# Designing an antibody Fv against HPr

The target was the phosphocarrier protein HPr from Bacillota.

Target sequence: MQQFFYTVKDENGLHARPAGLLTQCAKACSSDIRIVKGEKSADAKRLFSVMALGVAVRDEIAFQIEGPDEEADCAKLKSFCEENF

Starting Fv, with its heavy chain (HC) and light chain (LC) each numbered sequentially: VH: QVQLVQSGAEVKKPGSSVKVSCKASGGNFRKSTISWVRQAPGQGLEWMGWIIVFGGRTNYAQKFQGRVIITADESSNTAYMELNSLKSEDTAVYYCAKDPGSGGGYISTYEVGLLDIWGQGTMVTVSS VL: DIVLTQTPLSLPVSLGDQASISCRSSQSVQSKFGYSTLHWYLQKPGQSPKLLIYKVSNRASGVPDRFSGSGSGTDFTLKISRVEAEDLGVYFCSQVNFKSGITFGAGTKLELK

Co-folded model of the target and the binder:
Amino acid sequence: MQQFFYTVKDENGLHARPAGLLTQCAKACSSDIRIVKGEKSADAKRLFSVMALGVAVRDEIAFQIEGPDEEADCAKLKSFCEENF
Amino acid sequence: QVQLVQSGAEVKKPGSSVKVSCKASGGNFRKSTISWVRQAPGQGLEWMGWIIVFGGRTNYAQKFQGRVIITADESSNTAYMELNSLKSEDTAVYYCAKDPGSGGGYISTYEVGLLDIWGQGTMVTVSS
Amino acid sequence: DIVLTQTPLSLPVSLGDQASISCRSSQSVQSKFGYSTLHWYLQKPGQSPKLLIYKVSNRASGVPDRFSGSGSGTDFTLKISRVEAEDLGVYFCSQVNFKSGITFGAGTKLELK
Repeated sequence: MQQFFYTVKDENGLHARPAGLLTQCAKACSSDIRIVKGEKSADAKRLFSVMALGVAVRDEIAFQIEGPDEEADCAKLKSFCEENF
Repeated sequence: QVQLVQSGAEVKKPGSSVKVSCKASGGNFRKSTISWVRQAPGQGLEWMGWIIVFGGRTNYAQKFQGRVIITADESSNTAYMELNSLKSEDTAVYYCAKDPGSGGGYISTYEVGLLDIWGQGTMVTVSS
Repeated sequence: DIVLTQTPLSLPVSLGDQASISCRSSQSVQSKFGYSTLHWYLQKPGQSPKLLIYKVSNRASGVPDRFSGSGSGTDFTLKISRVEAEDLGVYFCSQVNFKSGITFGAGTKLELK
């Protein structure tokens, strides 16, 4: 399993636009992907679950990536986060 | 310097429980995975389970399902392993071990289950 | 369930010898990108295990260059180019699976003679 941490830079947090793009990116991955914020978690492939986390600017979140392709998927998600929020 | 310091040796009776502590000093406990590994006298290493501290996700070896509880307390940088319904076969040294955590230098970030740092071990003796 | 089979279980050596320890997994532990979660640990007498090699071939901090790891798929090897007294002990391979957790090999005892 791969796990990485990200601190959100977008002043509107993980709002509908970046959440939609993130969900698209996650659905292109073969891995199971969870986003963790505190005690809450969401399947990264489910838009409304991601939005329900209520991720705000400067929140620290974790991505937990599991699967045969987890290394490549982890790298893709890291790049996505740095480019989009 | 990252260091794991475990609680002291324990002598237990069959049917009782033991709770071993593992305190981390230095490093990034919050972003770590803590594993528990035991070694019976003269035997090999046996993984019992882990906790991914961020979010509290646990994974237990099938052999210990229902008997082991692994927890972490971020405020004290301490992990715990509780083993219930002790038998004489549970006599062993119990180790905690962790990955280096996020940004751990020579190792790729976020490698769950890599046992880079080990505690000193805790002898648990189960006897009548 | 992944099983790691180490050979030999006991490896008697003289100081200065080359040593080679094999670890074979019952299933491939290599990703599509050549990544494997196969690690090696050394436990010296009376000590906790220590990480030697991670991800097949990467030496942990402070591990001398006489230690090398190699392999892919199901077959992995730890080599010691010139055994020193501080190298004596039990060597364990391990594998990490995201669903079943950590598996250890039974160990290889590197000992004099």

All structures and binding effects described here were computed, and none was measured.

## The heavy-chain loops

The first mutant, G to P at HC position 103 in CDR-H3, left predicted affinity about the same. Neither residue made lasting contact with HPr. Proline restricts the backbone far more than glycine, but the loop apparently tolerated this. The starting design remained the baseline, the best design so far.

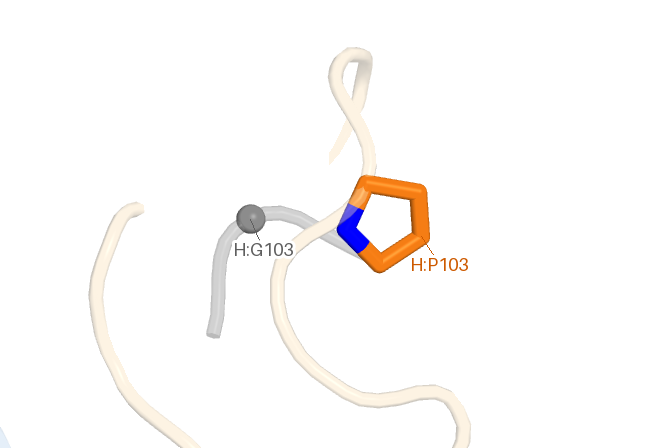
HC G to P at position 103, with the old binder overlaid on the new pose, the old side chain gray, the new one orange and no target residue (blue in close-ups) near enough to draw. These views use one predicted model apiece and draw its polar contacts as dashes; some don't hold up in repeat predictions, and the text doesn't count them.

With K to N at HC position 31 in CDR-H1, predicted affinity fell sharply. K31 had rested against the target's F5 and formed a salt bridge with its E60, both on β-strands. Lysine suits such a spot because its hydrocarbon stem can lie on a ring while its charged tip reaches an acid. Asparagine is short and neutral, and this mutant could not be placed reliably on HPr. K31 stayed.

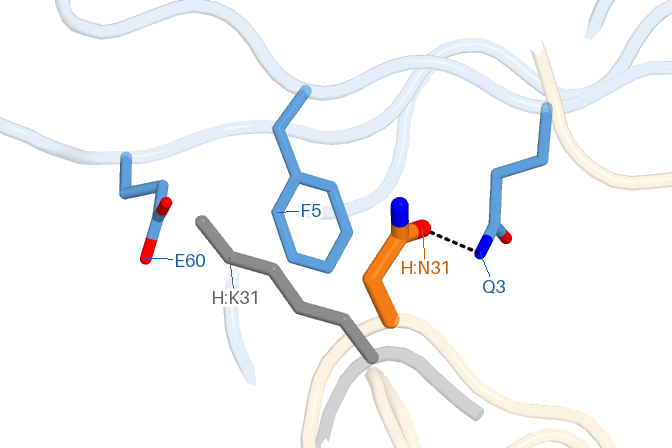
HC K to N at position 31, with target Q3, F5 and E60.

Replacing D with L at HC position 99 in CDR-H3 made little difference to predicted affinity. Neither side chain engaged HPr consistently, which may explain why trading a charge for a hydrophobic group mattered so little. The baseline was unchanged.

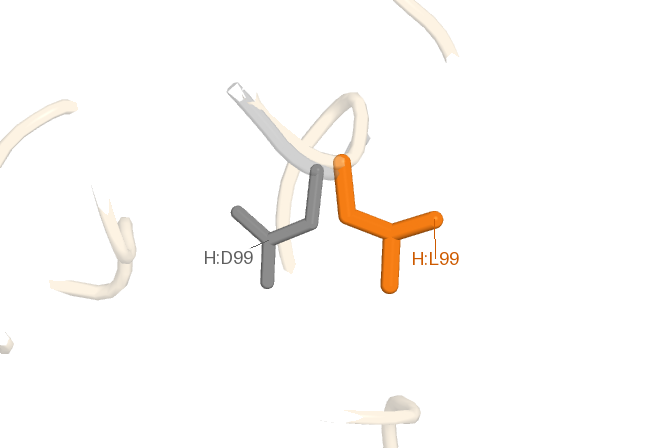
HC D to L at position 99, with no target residue near enough to draw.

A double mutant, F to L at HC position 54 and Y to M at HC position 110, was predicted to bind much more weakly. F54 in CDR-H2 had covered a hydrophobic patch formed by the target's F5, V36, I61 and A62. Y110 in CDR-H3 had lain against the target's Q3, F4 and K78, sharing a backbone hydrogen bond with Q3. The mutant had no dependable pose. Leucine may have covered the patch less well than a flat ring, but the effects of the two replacements could not be separated. Neither was kept.

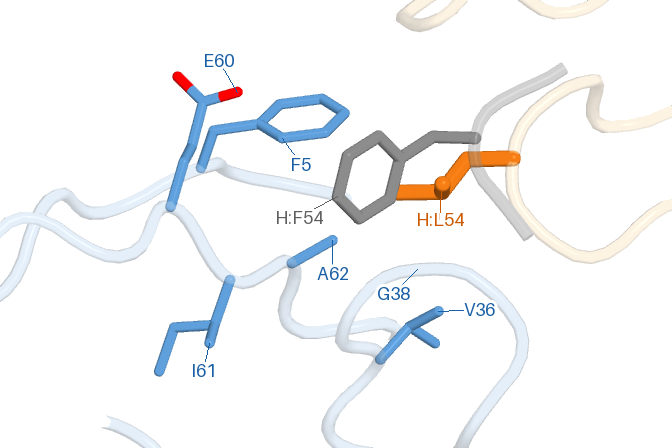
HC F to L at position 54, with target F5, V36, G38, E60, I61 and A62.

Predicted affinity decreased steeply with K to W at HC position 31, and the binding geometry became uncertain. Tryptophan could in principle stack on the target's F5, but it cannot replace lysine's salt bridge with E60. Hydrophobic bulk alone seemed insufficient, and lysine was retained.

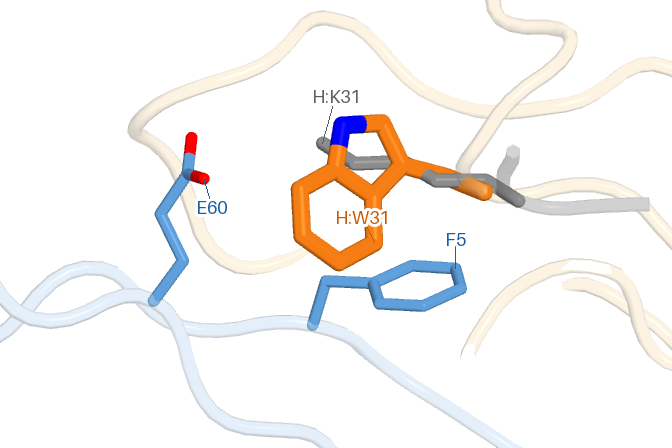
HC K to W at position 31, with target F5 and E60.

The mutant with E to D at HC position 111 in CDR-H3 was predicted to bind about as tightly as the baseline. The shorter acid preserved the hydrogen bond to the target's Q2, although it sat near the like charge of target E71. With no evident benefit, it was not carried forward.

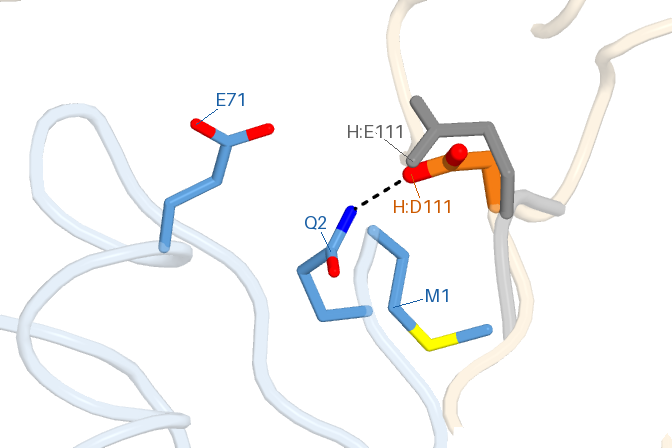
HC E to D at position 111, with target M1, Q2 and E71.

For K to S at HC position 31, predicted affinity fell a long way. Serine has neither lysine's reach across the target's F5 nor its charge for E60, and no trustworthy pose emerged. Small, polar and aromatic substitutes had now fared alike, suggesting that this site needed a long, positive side chain. The baseline kept K31.

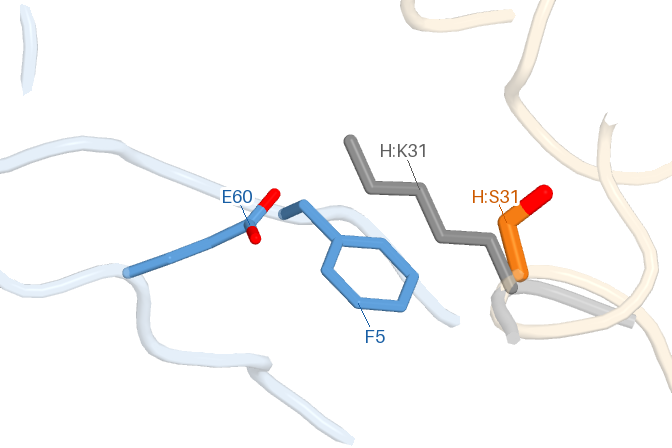
HC K to S at position 31, with target F5 and E60.

## CDR-L1 and CDR-H3

With F to N at LC position 33 in CDR-L1, predicted affinity rose. Neither residue touched HPr persistently, so the contacts did not explain the gain. A polar side chain may simply have suited this part of the loop better. This mutant became the baseline.

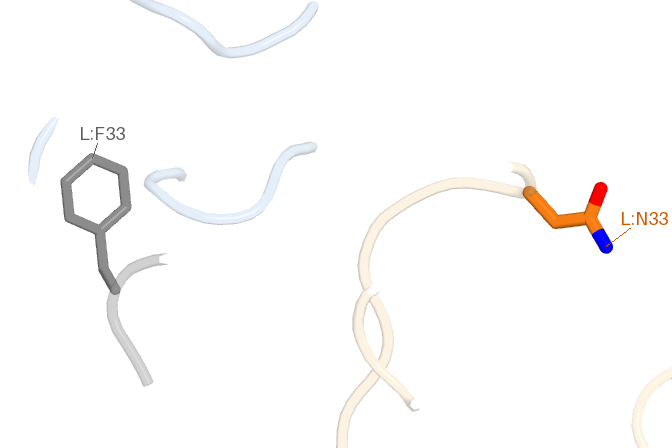
LC F to N at position 33, with the old binder overlaid on the new pose and no target residue near enough to draw.

Combining Y to T at HC position 106 with Y to N at HC position 110 gave a mutant predicted to bind more tightly. Position 106 had no stable contact before or after. In the baseline, Y110 lay against the target's F5 and shared a backbone hydrogen bond with its Q3. N110 kept that bond, settled against target Q2 and C74, and hydrogen-bonded to K78 on a target helix.

The binder also shifted. HC I52 met the target's M1, HC S102 met its F5, and HC R57 left the like-charged R34 to form a salt bridge with E66. HC E111 lost its bond to target Q2 but moved away from the acidic E70. Better charge pairing may have helped, though neither replacement could be credited alone. Both entered the baseline.

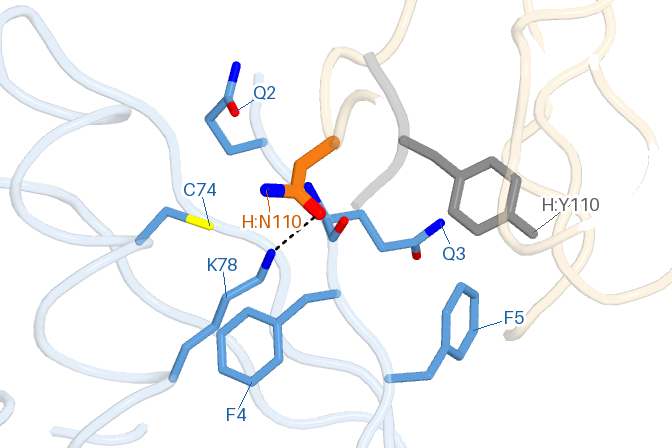
HC Y to N at position 110, with target Q2, Q3, F4, F5, C74 and K78.

## The loops around the target's N-terminus

Predicted affinity decreased when R was changed to G at HC position 57 in CDR-H2. Glycine, lacking a side chain, gave up the salt bridge with the target's E66. The contacts of HC I52 with M1, HC S102 with F5 and LC K32 with D69 also disappeared. HC V112 gained contact with target Q3, while HC E111 regained Q2 but again approached E70. The arginine probably helped hold the binder in position, and it was retained.

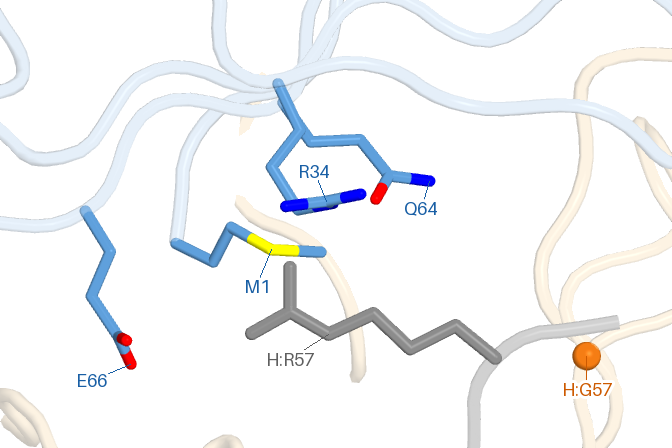
HC R to G at position 57, with target M1, R34, Q64 and E66.

A mutant carrying V to A at HC position 112 and K to L at LC position 55 was predicted to bind more weakly. V112 in CDR-H3 had nestled against the target's M1 and shared a backbone hydrogen bond with it, while K55 in CDR-L2 had formed a salt bridge with target E71. Neither new residue held on to HPr. The pose moved, and although LC N33 gained a hydrogen bond to E71, HC N110 lost its hold on Q3, C74 and K78. The smaller hydrophobic group, the missing charge or both could have been responsible. The baseline stood.

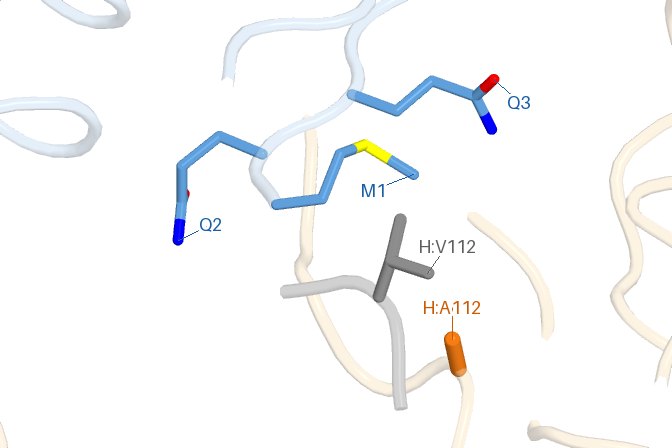
HC V to A at position 112, with target M1, Q2 and Q3.

Changing T to S at HC position 109 in CDR-H3 increased predicted affinity. Threonine had made no consistent contact, serine only grazed the target's Q3, and LC K32 lost its packing and salt bridge with target D69. These contacts did not account for the gain, although removing threonine's methyl branch may have eased the loop's fit. S109 joined the baseline.

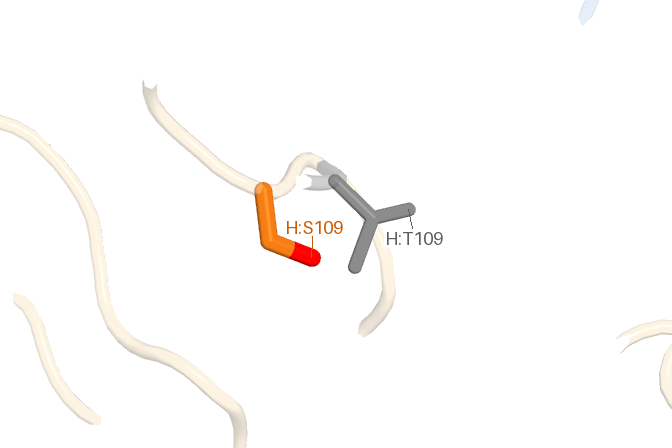
HC T to S at position 109, with no target residue near enough to draw.

The mutant with T to D at HC position 33 in CDR-H1 was predicted to bind far more weakly. Threonine had only brushed the target's Q3, and aspartate made no lasting contact. So light a touch hardly explained so large a fall. One possibility was the cost of placing an unpaired negative charge near the interface. T33 stayed.

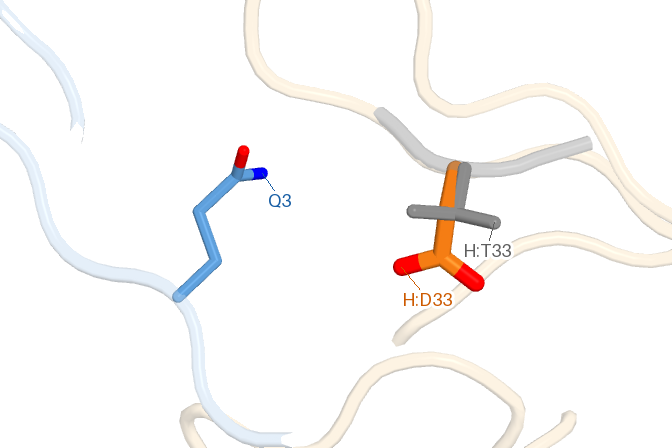
HC T to D at position 33, with target Q3.

Predicted affinity rose with I to L at HC position 52 in CDR-H2. Isoleucine had touched the target's M1, whereas leucine also reached Q3 and Q64. The two are the same size, so leucine's more distant branch point probably fitted this surface better. HC F54 gained a backbone hydrogen bond to target Q64, HC R57 met M1, and HC T106 met Y6. HC N110 gave up its contacts with Q2 and C74 and its backbone pairing with Q3. This mutant became the baseline.

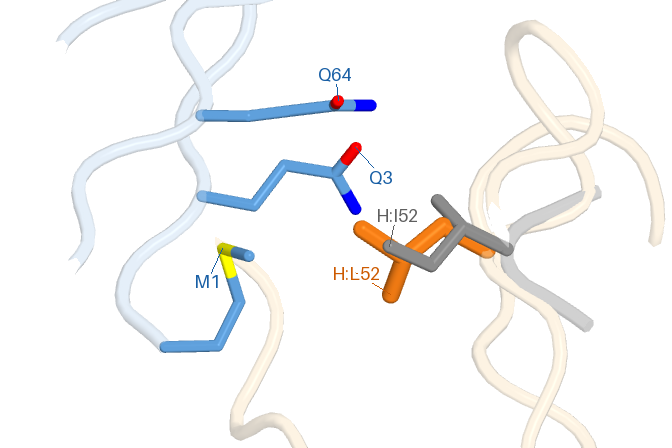
HC I to L at position 52, with target M1, Q3 and Q64.

With N to L at HC position 110, predicted affinity fell. Asparagine had hydrogen-bonded to the target's Q3. Leucine bonded to Q3 backbone to backbone and leaned on F5, much as tyrosine once had, while LC N33 gained contact with target A72. Since the added hydrophobic contacts brought no net benefit, a small polar side chain seemed better suited here. N110 was kept.

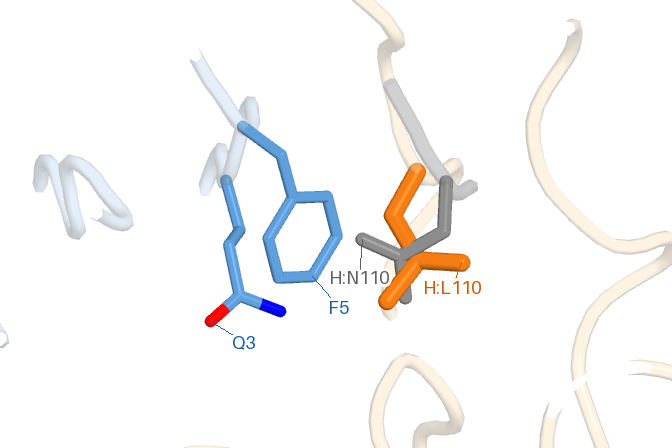
HC N to L at position 110, with target Q3 and F5.

## The whole interface

The best design combined F to N at LC position 33 with four HC replacements: I to L at position 52, Y to T at position 106, T to S at position 109 and Y to N at position 110. It was predicted to bind far more tightly than the starting Fv, and its interface was modelled with confidence.

Final sequence: VH: QVQLVQSGAEVKKPGSSVKVSCKASGGNFRKSTISWVRQAPGQGLEWMGWILVFGGRTNYAQKFQGRVIITADESSNTAYMELNSLKSEDTAVYYCAKDPGSGGGTISSNEVGLLDIWGQGTMVTVSS VL: DIVLTQTPLSLPVSLGDQASISCRSSQSVQSKNGYSTLHWYLQKPGQSPKLLIYKVSNRASGVPDRFSGSGSGTDFTLKISRVEAEDLGVYFCSQVNFKSGITFGAGTKLELK

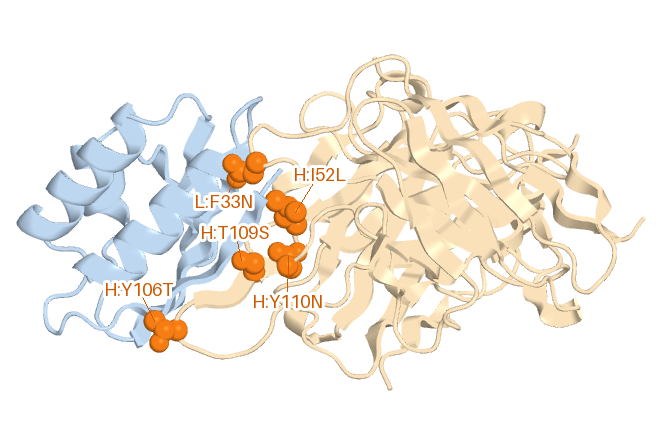
The final complex, with HPr pale blue, the binder pale orange and the side chains that differ from the start as orange spheres.

The predictions favored positive side chains facing HPr's acids. HC K31, which spanned target F5 and E60, had the strongest support, and HC R57 opposite E66 also mattered. HC R30 paired with E60 and LC K32 with D69 in the final model, but neither was varied.

On the nonpolar surfaces, the predictions favored leucine at HC position 52, against target M1, Q3 and Q64. The final model also kept the ring of HC F54 over F5, V36, I61 and A62, and HC V112 against M1, though these two were tested only in double mutants.

In CDR-H3, the predictions favored small polar residues. HC T106 and S108 made backbone hydrogen bonds with T7 and F5 of the target's first strand, while HC S109 bonded to K78 and HC N110 to Q3. Asparagine was also preferred to phenylalanine at LC position 33, for reasons the contacts did not reveal.

The predictions argued against removing the positive side chains at HC positions 31 and 57, placing aspartate at HC position 33, or putting leucine at HC position 110. The paired replacements at HC positions 54 and 110, and at HC position 112 and LC position 55, were likewise disfavored.